# Designing a minibinder for a willow yippee-like protein

The target is Protein yippee-like, from Salix.

Target sequence: MGRVFLVELESAGGGYYRCRLCDTPLALADHLISDSFNCRKGKAYLFSKVVNISVGPPEERSMLSGMHTVEDILCCLCGQLLGWKYVSAHDKSQKYKEGKFVLERWRLSEVIAEHLNSDGHPGSSDGENP

Starting minibinder: DEAIRSILRLMNAMVLFAESEKQEEEIIRMMREARKLLEKNPKAYKKVRRAVIKFLKKMSKKEREKVLRELKKKYPDLYREVKKALQ

The predicted pose of the binder on its target:
């Protein structure tokens, strides 16, 4: 995190996700743990690893799965709120989330592996949102 | 939404090819301010775009050419708009 050092994401065949607003790469599809999370506007995805983000201060939040301490996740370039990082879970059954990252799907665009050759496809690098 | 995306995509390309850390930090600050402003007031997009183009004109010719090449490759419509604005 010193100078903004954009991590390049290289897909092993699964594609990756970018910030919908500025196209900063954020997460490999291969690091998706679960697509069964929710946010106010739809689906949210749990990832084991994300890049090119900054986090806000820890806050306790009452979530559908119980109380958690979380940090907002922001795109390191444009500052778009992307989701939250689990710092701690109060419920023992939820501890598997600790240290993991939730990105709200509607804030992302997806680049599918077929579009990951050296120059990407103009205007359609998020293969699901033409 | 598309106007916001276009402006932020241009600034992302500018960050990629900024040759100094100070210039890079300035562009990122401009991106964040632009995002906040345009999410609240989309009508400001022309003013923001003008400021971004002014910054692009201040970048070196070498940096600017790299930005334009990236835009041409990834976002041909945006490339044409930016090239026209640089005239």
């Amino acid at each position: 995190m010193g100078r903004v050092f954009l991590v390049e994401l290289e897909s092993a065949g699964g594609g990756y996700y970018r910030c919908r607003l500025c196209d900063t790469p954020l997460a490999l599809a291969d690091h998706l743990i679960s697509d069964s999370f929710n946010c106010r506007k739809g689906k949210a995805y749990l990832f084991s690893k994300v890049v090119n983000i900054s986090v806000g201060p820890p806050e306790e939040r009452s979530m559908l799965s119980g109380m958690h301490t979380v940090e907002d996740i922001l795109c390191c370039l444009c500052g778009q709120l992307l989701g939250w990082k689990y710092v701690s879970a109060h419920d023992k059954s939820q501890k598997y989330k600790e240290g993991k990252f939730v990105l709200e799907r509607w804030r992302l665009s997806e680049v599918i592996a077929e579009h990951l050759n050296s120059d990407g496809h103009p205007g359609s690098s998020d293969g699901e949102n033409p | 939404d598309e106007a916001i995306r276009s402006i932020l995509r241009l600034m992302n390309a500018m960050v990629l090819f900024a040759e100094s850390e100070k210039q890079e930090e300035e562009i990122i600050r401009m991106m964040r301010e632009a995002r906040k402003l345009l999410e609240k007031n989309p009508k400001a997009y022309k003013k923001v775009r003008r400021a971004v183009i002014k910054f692009l004109k201040k970048m070196s010719k070498k940096e600017r050419e790299k930005v334009l090449r990236e835009l041409k490759k990834k976002y041909p419509d945006l490339y044409r708009e930016v090239k026209k604005a640089l005239q």

Every structure and every outcome described here is a computational prediction, not a measurement.

1. Is binding enhanced by L8W, R9Y and E21Q together? Prediction: no, diminished. In the incumbent (the best design so far, here the starting one), L8 in helix 1 rests against the target's L21 and C22, while R9 forms a salt bridge with the target's D23. The binder's E21, in helix 2, lies against the target's R3. The mutant cannot be placed reliably. Crowding by tryptophan or the lost salt bridge could be responsible, but the effects can't be separated.

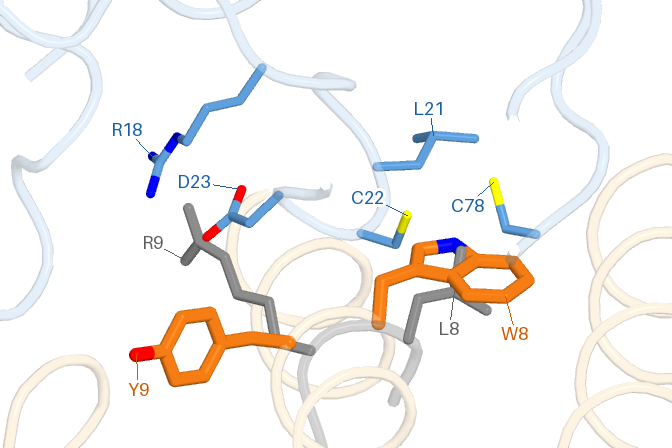
L8W and R9Y overlaid on the incumbent's pose near target R18, L21, C22 and D23, with old side chains gray, new ones orange and target residues blue. These views use one predicted model apiece and draw its polar contacts as dashes; the discussion ignores those that don't recur across predictions.

2. Would M31I, R32K and K74V leave the binder binding any differently from the incumbent? Prediction: yes, more weakly. In helix 2, M31 nestles against the target's C22, L77 and C78, and R32 hydrogen-bonds to the backbone of target C76 and L77. K74, in helix 4, has no lasting contact. No dependable pose emerges, perhaps partly because lysine keeps arginine's charge but offers less reach and fewer hydrogen bonds.

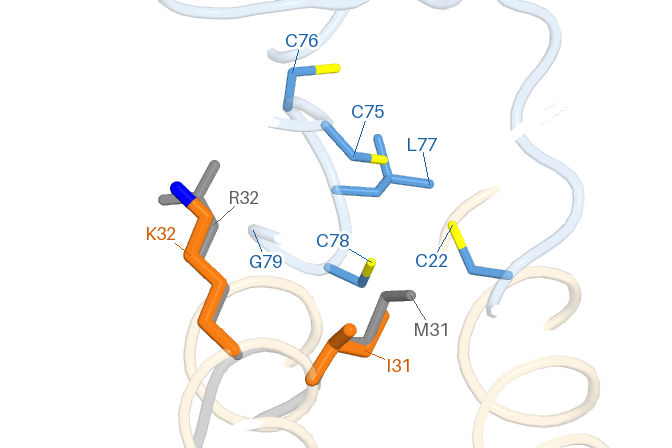
M31I and R32K overlaid on the incumbent's pose near target C22, C76, L77 and C78.

3. Is binding impaired by I4G? Prediction: yes, impaired. The binder's I4 only grazes the target's L21, yet the mutant's placement becomes uncertain. So slight a contact hardly explains this. Glycine is a poor helix former and may loosen the start of helix 1.

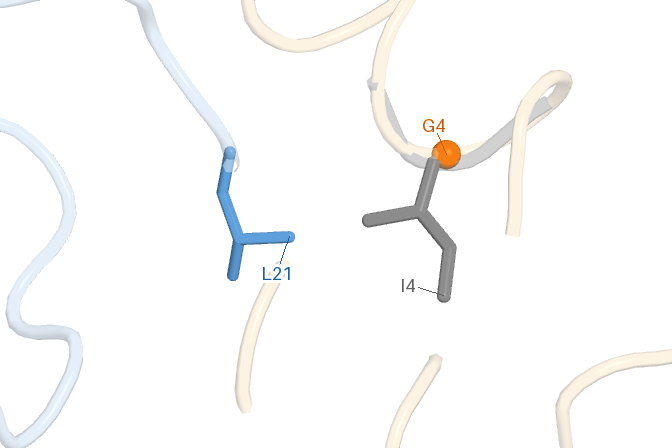
I4G overlaid on the incumbent's pose beside target L21.

4. Does E24N enhance binding? Prediction: no, it diminishes it. E24, in helix 2, makes a salt bridge with the target's R3, and the mutant has no trustworthy pose. Asparagine is shorter, uncharged and less comfortable in a helix, and this mutant can't tell us which difference matters.

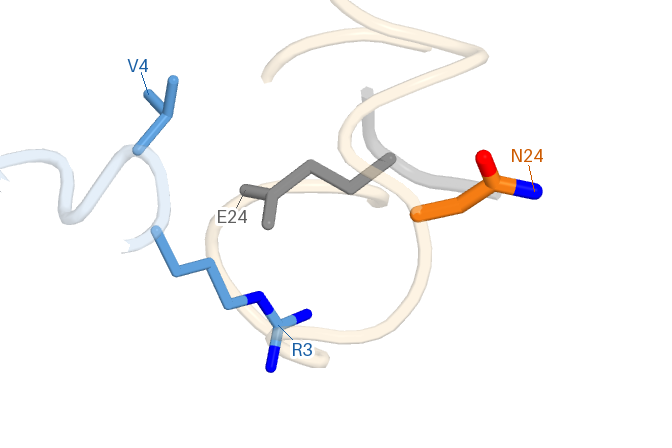
E24N overlaid on the incumbent's pose near target R3 and V4.

5. Would R35Q make any difference to binding? Prediction: yes, it weakens it. R35, in helix 2, stretches across the target's L21, C78, G79 and Q80 and hydrogen-bonds to the C78 backbone. With glutamine, the binding arrangement is unresolved. The shorter, neutral side chain probably can't cover that surface and still reach the backbone.

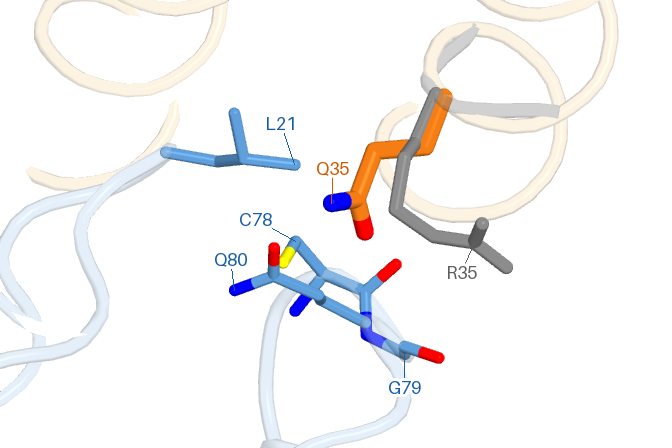
R35Q overlaid on the incumbent's pose near target L21, C78, G79 and Q80.

6. Is binding impaired by K74Y? Prediction: no, it's roughly preserved. Neither lysine nor tyrosine keeps a contact with the target from this spot in helix 4, which fits the outcome, although the mutant is modelled in a different pose. The incumbent keeps its lysine.

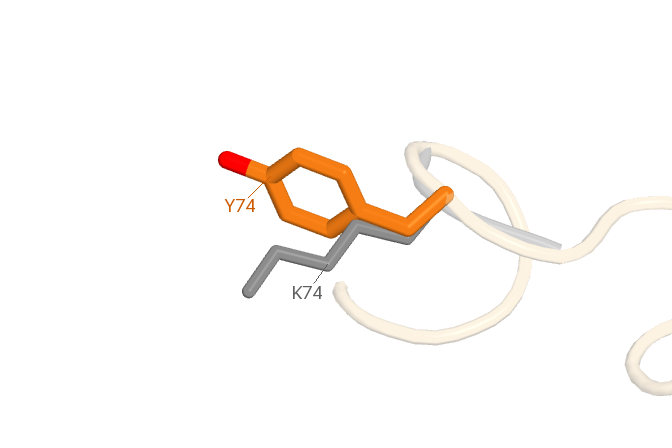
K74Y with the incumbent laid onto the mutant's pose, and no target residue close enough to draw.

7. Is binding enhanced by combining R32K, R35N and Y75G? Prediction: no, diminished. The incumbent's two arginines grip the backbone of the target's loop from C76 to C78, and its Y75, in a loop, hydrogen-bonds to the target's D23. The mutant finds no convincing position. Shortening the arginines and removing the tyrosine ring plausibly strips away polar anchors, though no single substitution can be blamed.

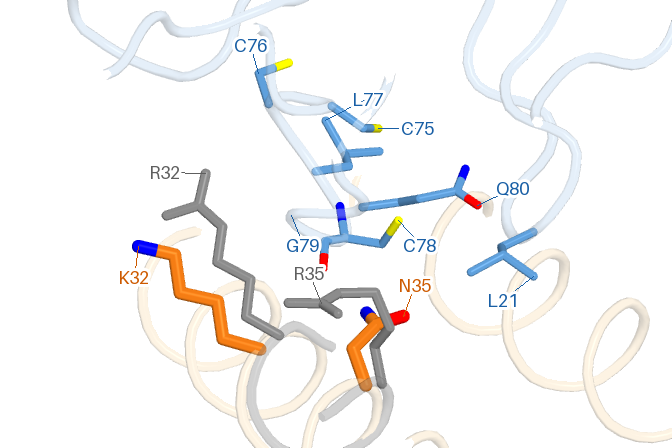
R32K and R35N overlaid on the incumbent's pose near target L21 and C76 through Q80.

8. Would M31I alone bind any differently from the incumbent? Prediction: yes, more weakly. This isolates one substitution from mutant 2, and it is enough to leave the pose in doubt. Both side chains are hydrophobic, so shape is the likely issue. Flexible methionine can mold itself to the target's C22, L77 and C78, whereas isoleucine is shorter and branches near the backbone.

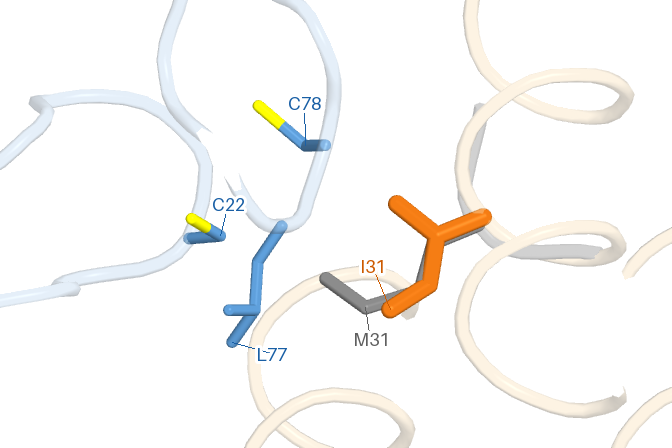
M31I overlaid on the incumbent's pose near target C22, L77 and C78.

9. Is binding impaired by R5M? Prediction: yes, impaired. From helix 1, R5 leans on the target's L21 and hydrogen-bonds to the backbone of target R20. The mutant can't be positioned with confidence. Methionine could mimic arginine's greasy stem but not its polar tip, which suggests the tip matters.

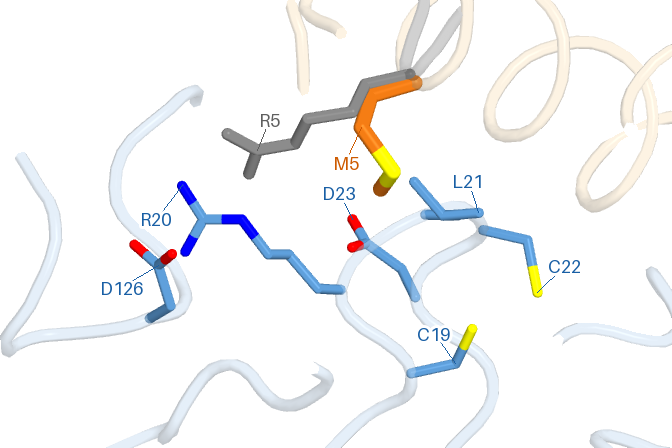
R5M overlaid on the incumbent's pose near target R20, L21, C22 and D23.

10. Does Y45H enhance binding? Prediction: no, it diminishes it. Y45 sits in helix 3 with no persistent target contact, yet the mutant lacks a reliable pose. The contacts don't explain this, though an effect on the binder's own fold is possible.

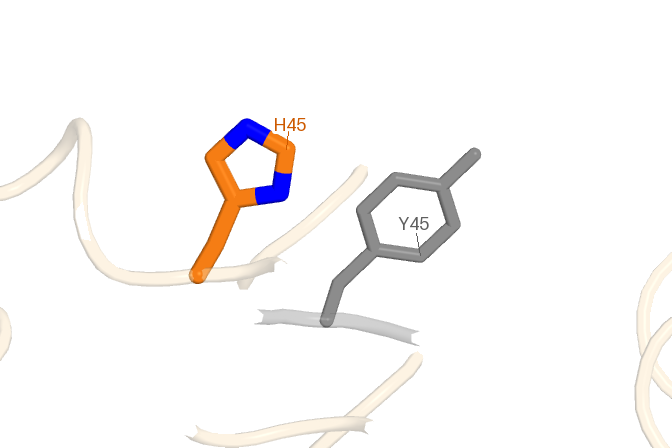
Y45H, with no target residue close enough to draw.

11. Would A18S, E25Q and K58R together change how well the binder binds? Prediction: yes, it binds far more strongly. S18, in the loop after helix 1, keeps the backbone hydrogen bond that alanine made to the target's R3. Q25, in helix 2, now brushes the target's V4, while position 58, in helix 3, still holds no contact. The clearer gains lie elsewhere: the binder's D1 forms a salt bridge with target R20, N12 hydrogen-bonds to target T24, and E24 settles against target V4. The binder may simply seat better, but no one substitution can take the credit. All three carry forward in the new incumbent.

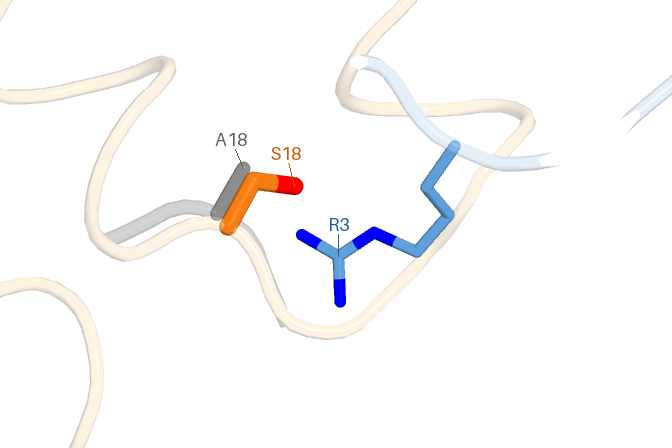
A18S beside target R3.

12. Is binding impaired by E24I? Prediction: not at all; it's enhanced. Glutamate had a salt bridge with the target's R3 and a hydrogen bond to the V4 backbone, and lay against both residues. Isoleucine holds no consistent contact in this model, while the binder's L8 gains one with target C78. Those changes don't readily explain the improvement, but the salt bridge appears dispensable here. Isoleucine may suit the helix better than the asparagine of mutant 4, although that was tried in a different background. E24I joins the incumbent.

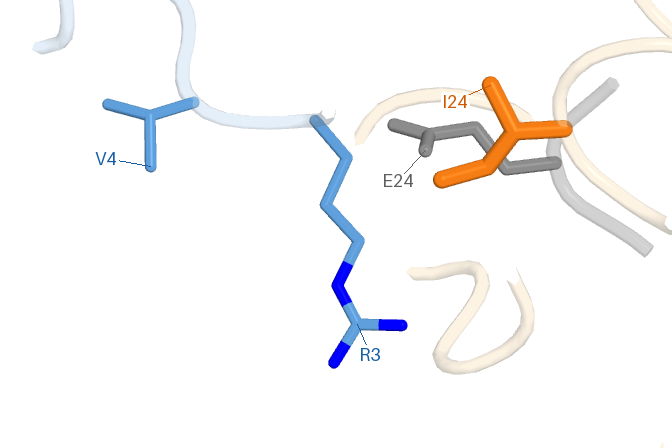
E24I near target R3 and V4.

13. Is binding enhanced by R9H? Prediction: no, greatly diminished. The binder's R9 lies against the target's D23 and pairs with its charge, despite the nearby positive charge of target R18. With histidine, no credible pose remains. Being shorter and mostly neutral, histidine probably can't sustain the salt bridge, and the same may apply to tyrosine in mutant 1.

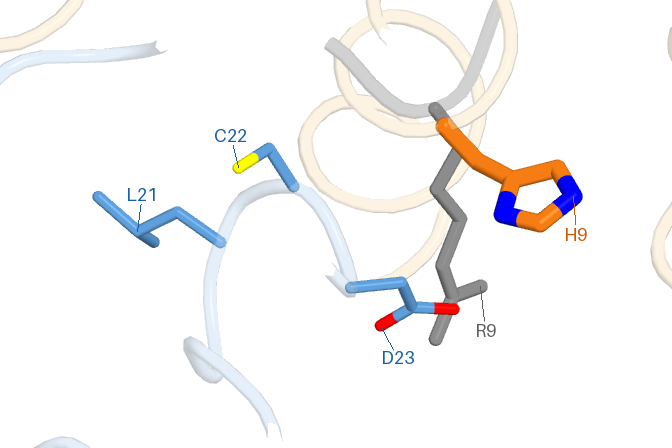
R9H overlaid on the incumbent's pose near target L21, C22 and D23.

14. Would E19A bind any differently from the incumbent? Prediction: no, essentially no differently. The binder's E19, in the loop after helix 1, just skims the target's R3, and alanine loses that touch. The opposite charges seem to contribute little at such a marginal contact. The incumbent keeps E19.

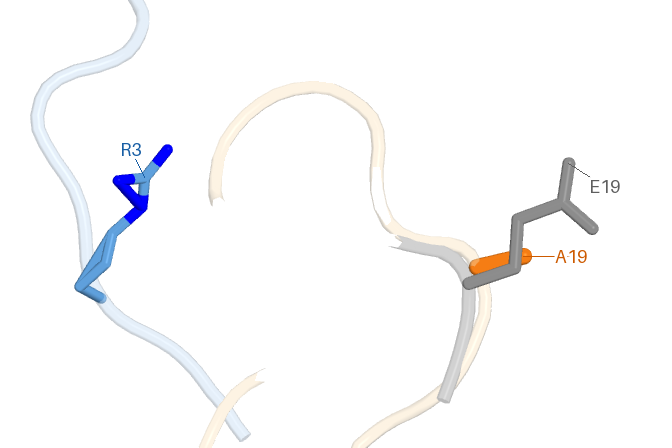
E19A beside target R3.

15. Is binding impaired by N12R? Prediction: not at all; it's enhanced. N12, in helix 1, hydrogen-bonds to the target's T24 and to the backbone of C22. Arginine gives up the C22 bond but keeps the one to T24, and spreads across target D23, T24 and L77. Its long stem and positive tip seem well matched to a patch that is part greasy and part acidic. Elsewhere, the binder's V15 meets target V4, and K74 gains a salt bridge with target E10. This mutant becomes the incumbent.

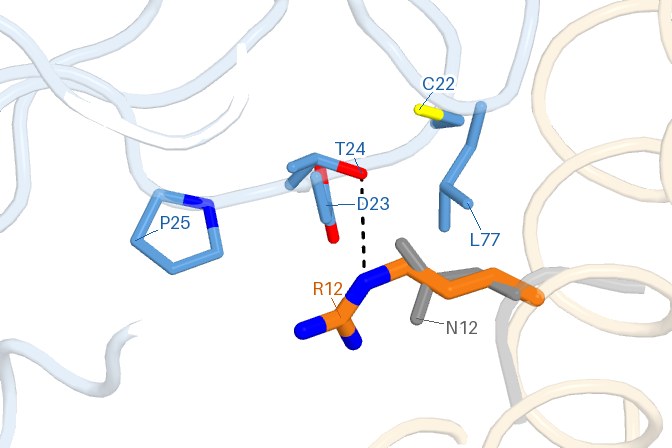
N12R near target C22, D23, T24, P25 and L77.

16. Does R12I enhance binding? Prediction: no, it greatly diminishes it. Isoleucine touches the target's C22 and L77 but loses the D23 contact and the hydrogen bond to T24. The binder's M31 also parts from target C22, and the salt bridge from K74 to target E10 disappears. Both asparagine and arginine could bond to T24, so hydrophobic contact alone appears insufficient here. R12 stays.

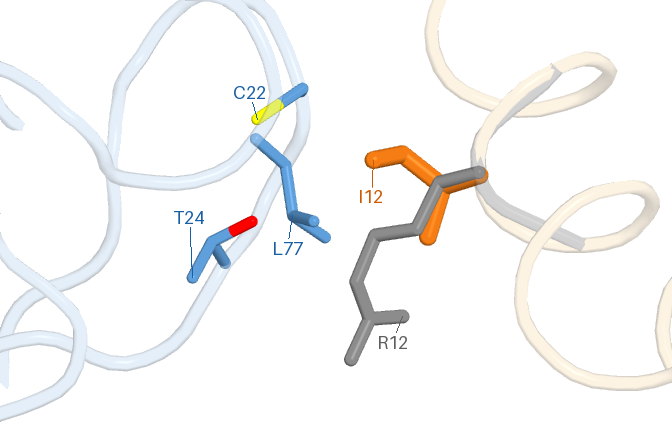
R12I near target C22, T24 and L77, with the incumbent laid onto the mutant's pose.

The best design overall is mutant 15, which carries N12R, A18S, E24I, E25Q and K58R. It is predicted to bind far better than the starting design, with a confidently modelled interface.

Final sequence: DEAIRSILRLMRAMVLFSESEKQIQEIIRMMREARKLLEKNPKAYKKVRRAVIKFLKRMSKKEREKVLRELKKKYPDLYREVKKALQ

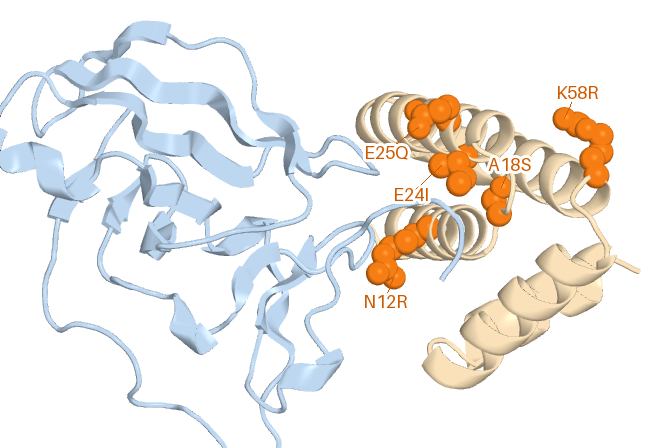
The final complex, with the target pale blue, the binder pale orange and side chains that differ from the start as orange spheres.

So what does this target want? The predictions favor a binder that covers two target loops, R20 to T24 and C76 to Q80, with a hydrophobic center and long polar side chains around it. The binder's L8, I28 and M31 form that center over target L21, C22, L77 and C78, with flexible methionine preferred to isoleucine at 31.

Around the center, the predictions favor arginine: at binder position 5 against target R20 and L21, at 9 for the salt bridge to D23, at 12 for the bond to T24, and at 35 along the backbone of C78 and G79. R32 also bonds to the target's backbone, though it was never changed alone. At the edges, the binder's D1, K74 and Y75 pair with target R20, E10 and D23, respectively. In the final model, the binder's V15 meets target V4 and I24 rests against target R3 and V4, with no acid needed at 19 or 24.

The predictions argue against trading those arginines for shorter or nonpolar side chains, and against asparagine at binder position 24, glycine at 4 and histidine at 45. The last two suggest that even residues with little or no target contact deserve care.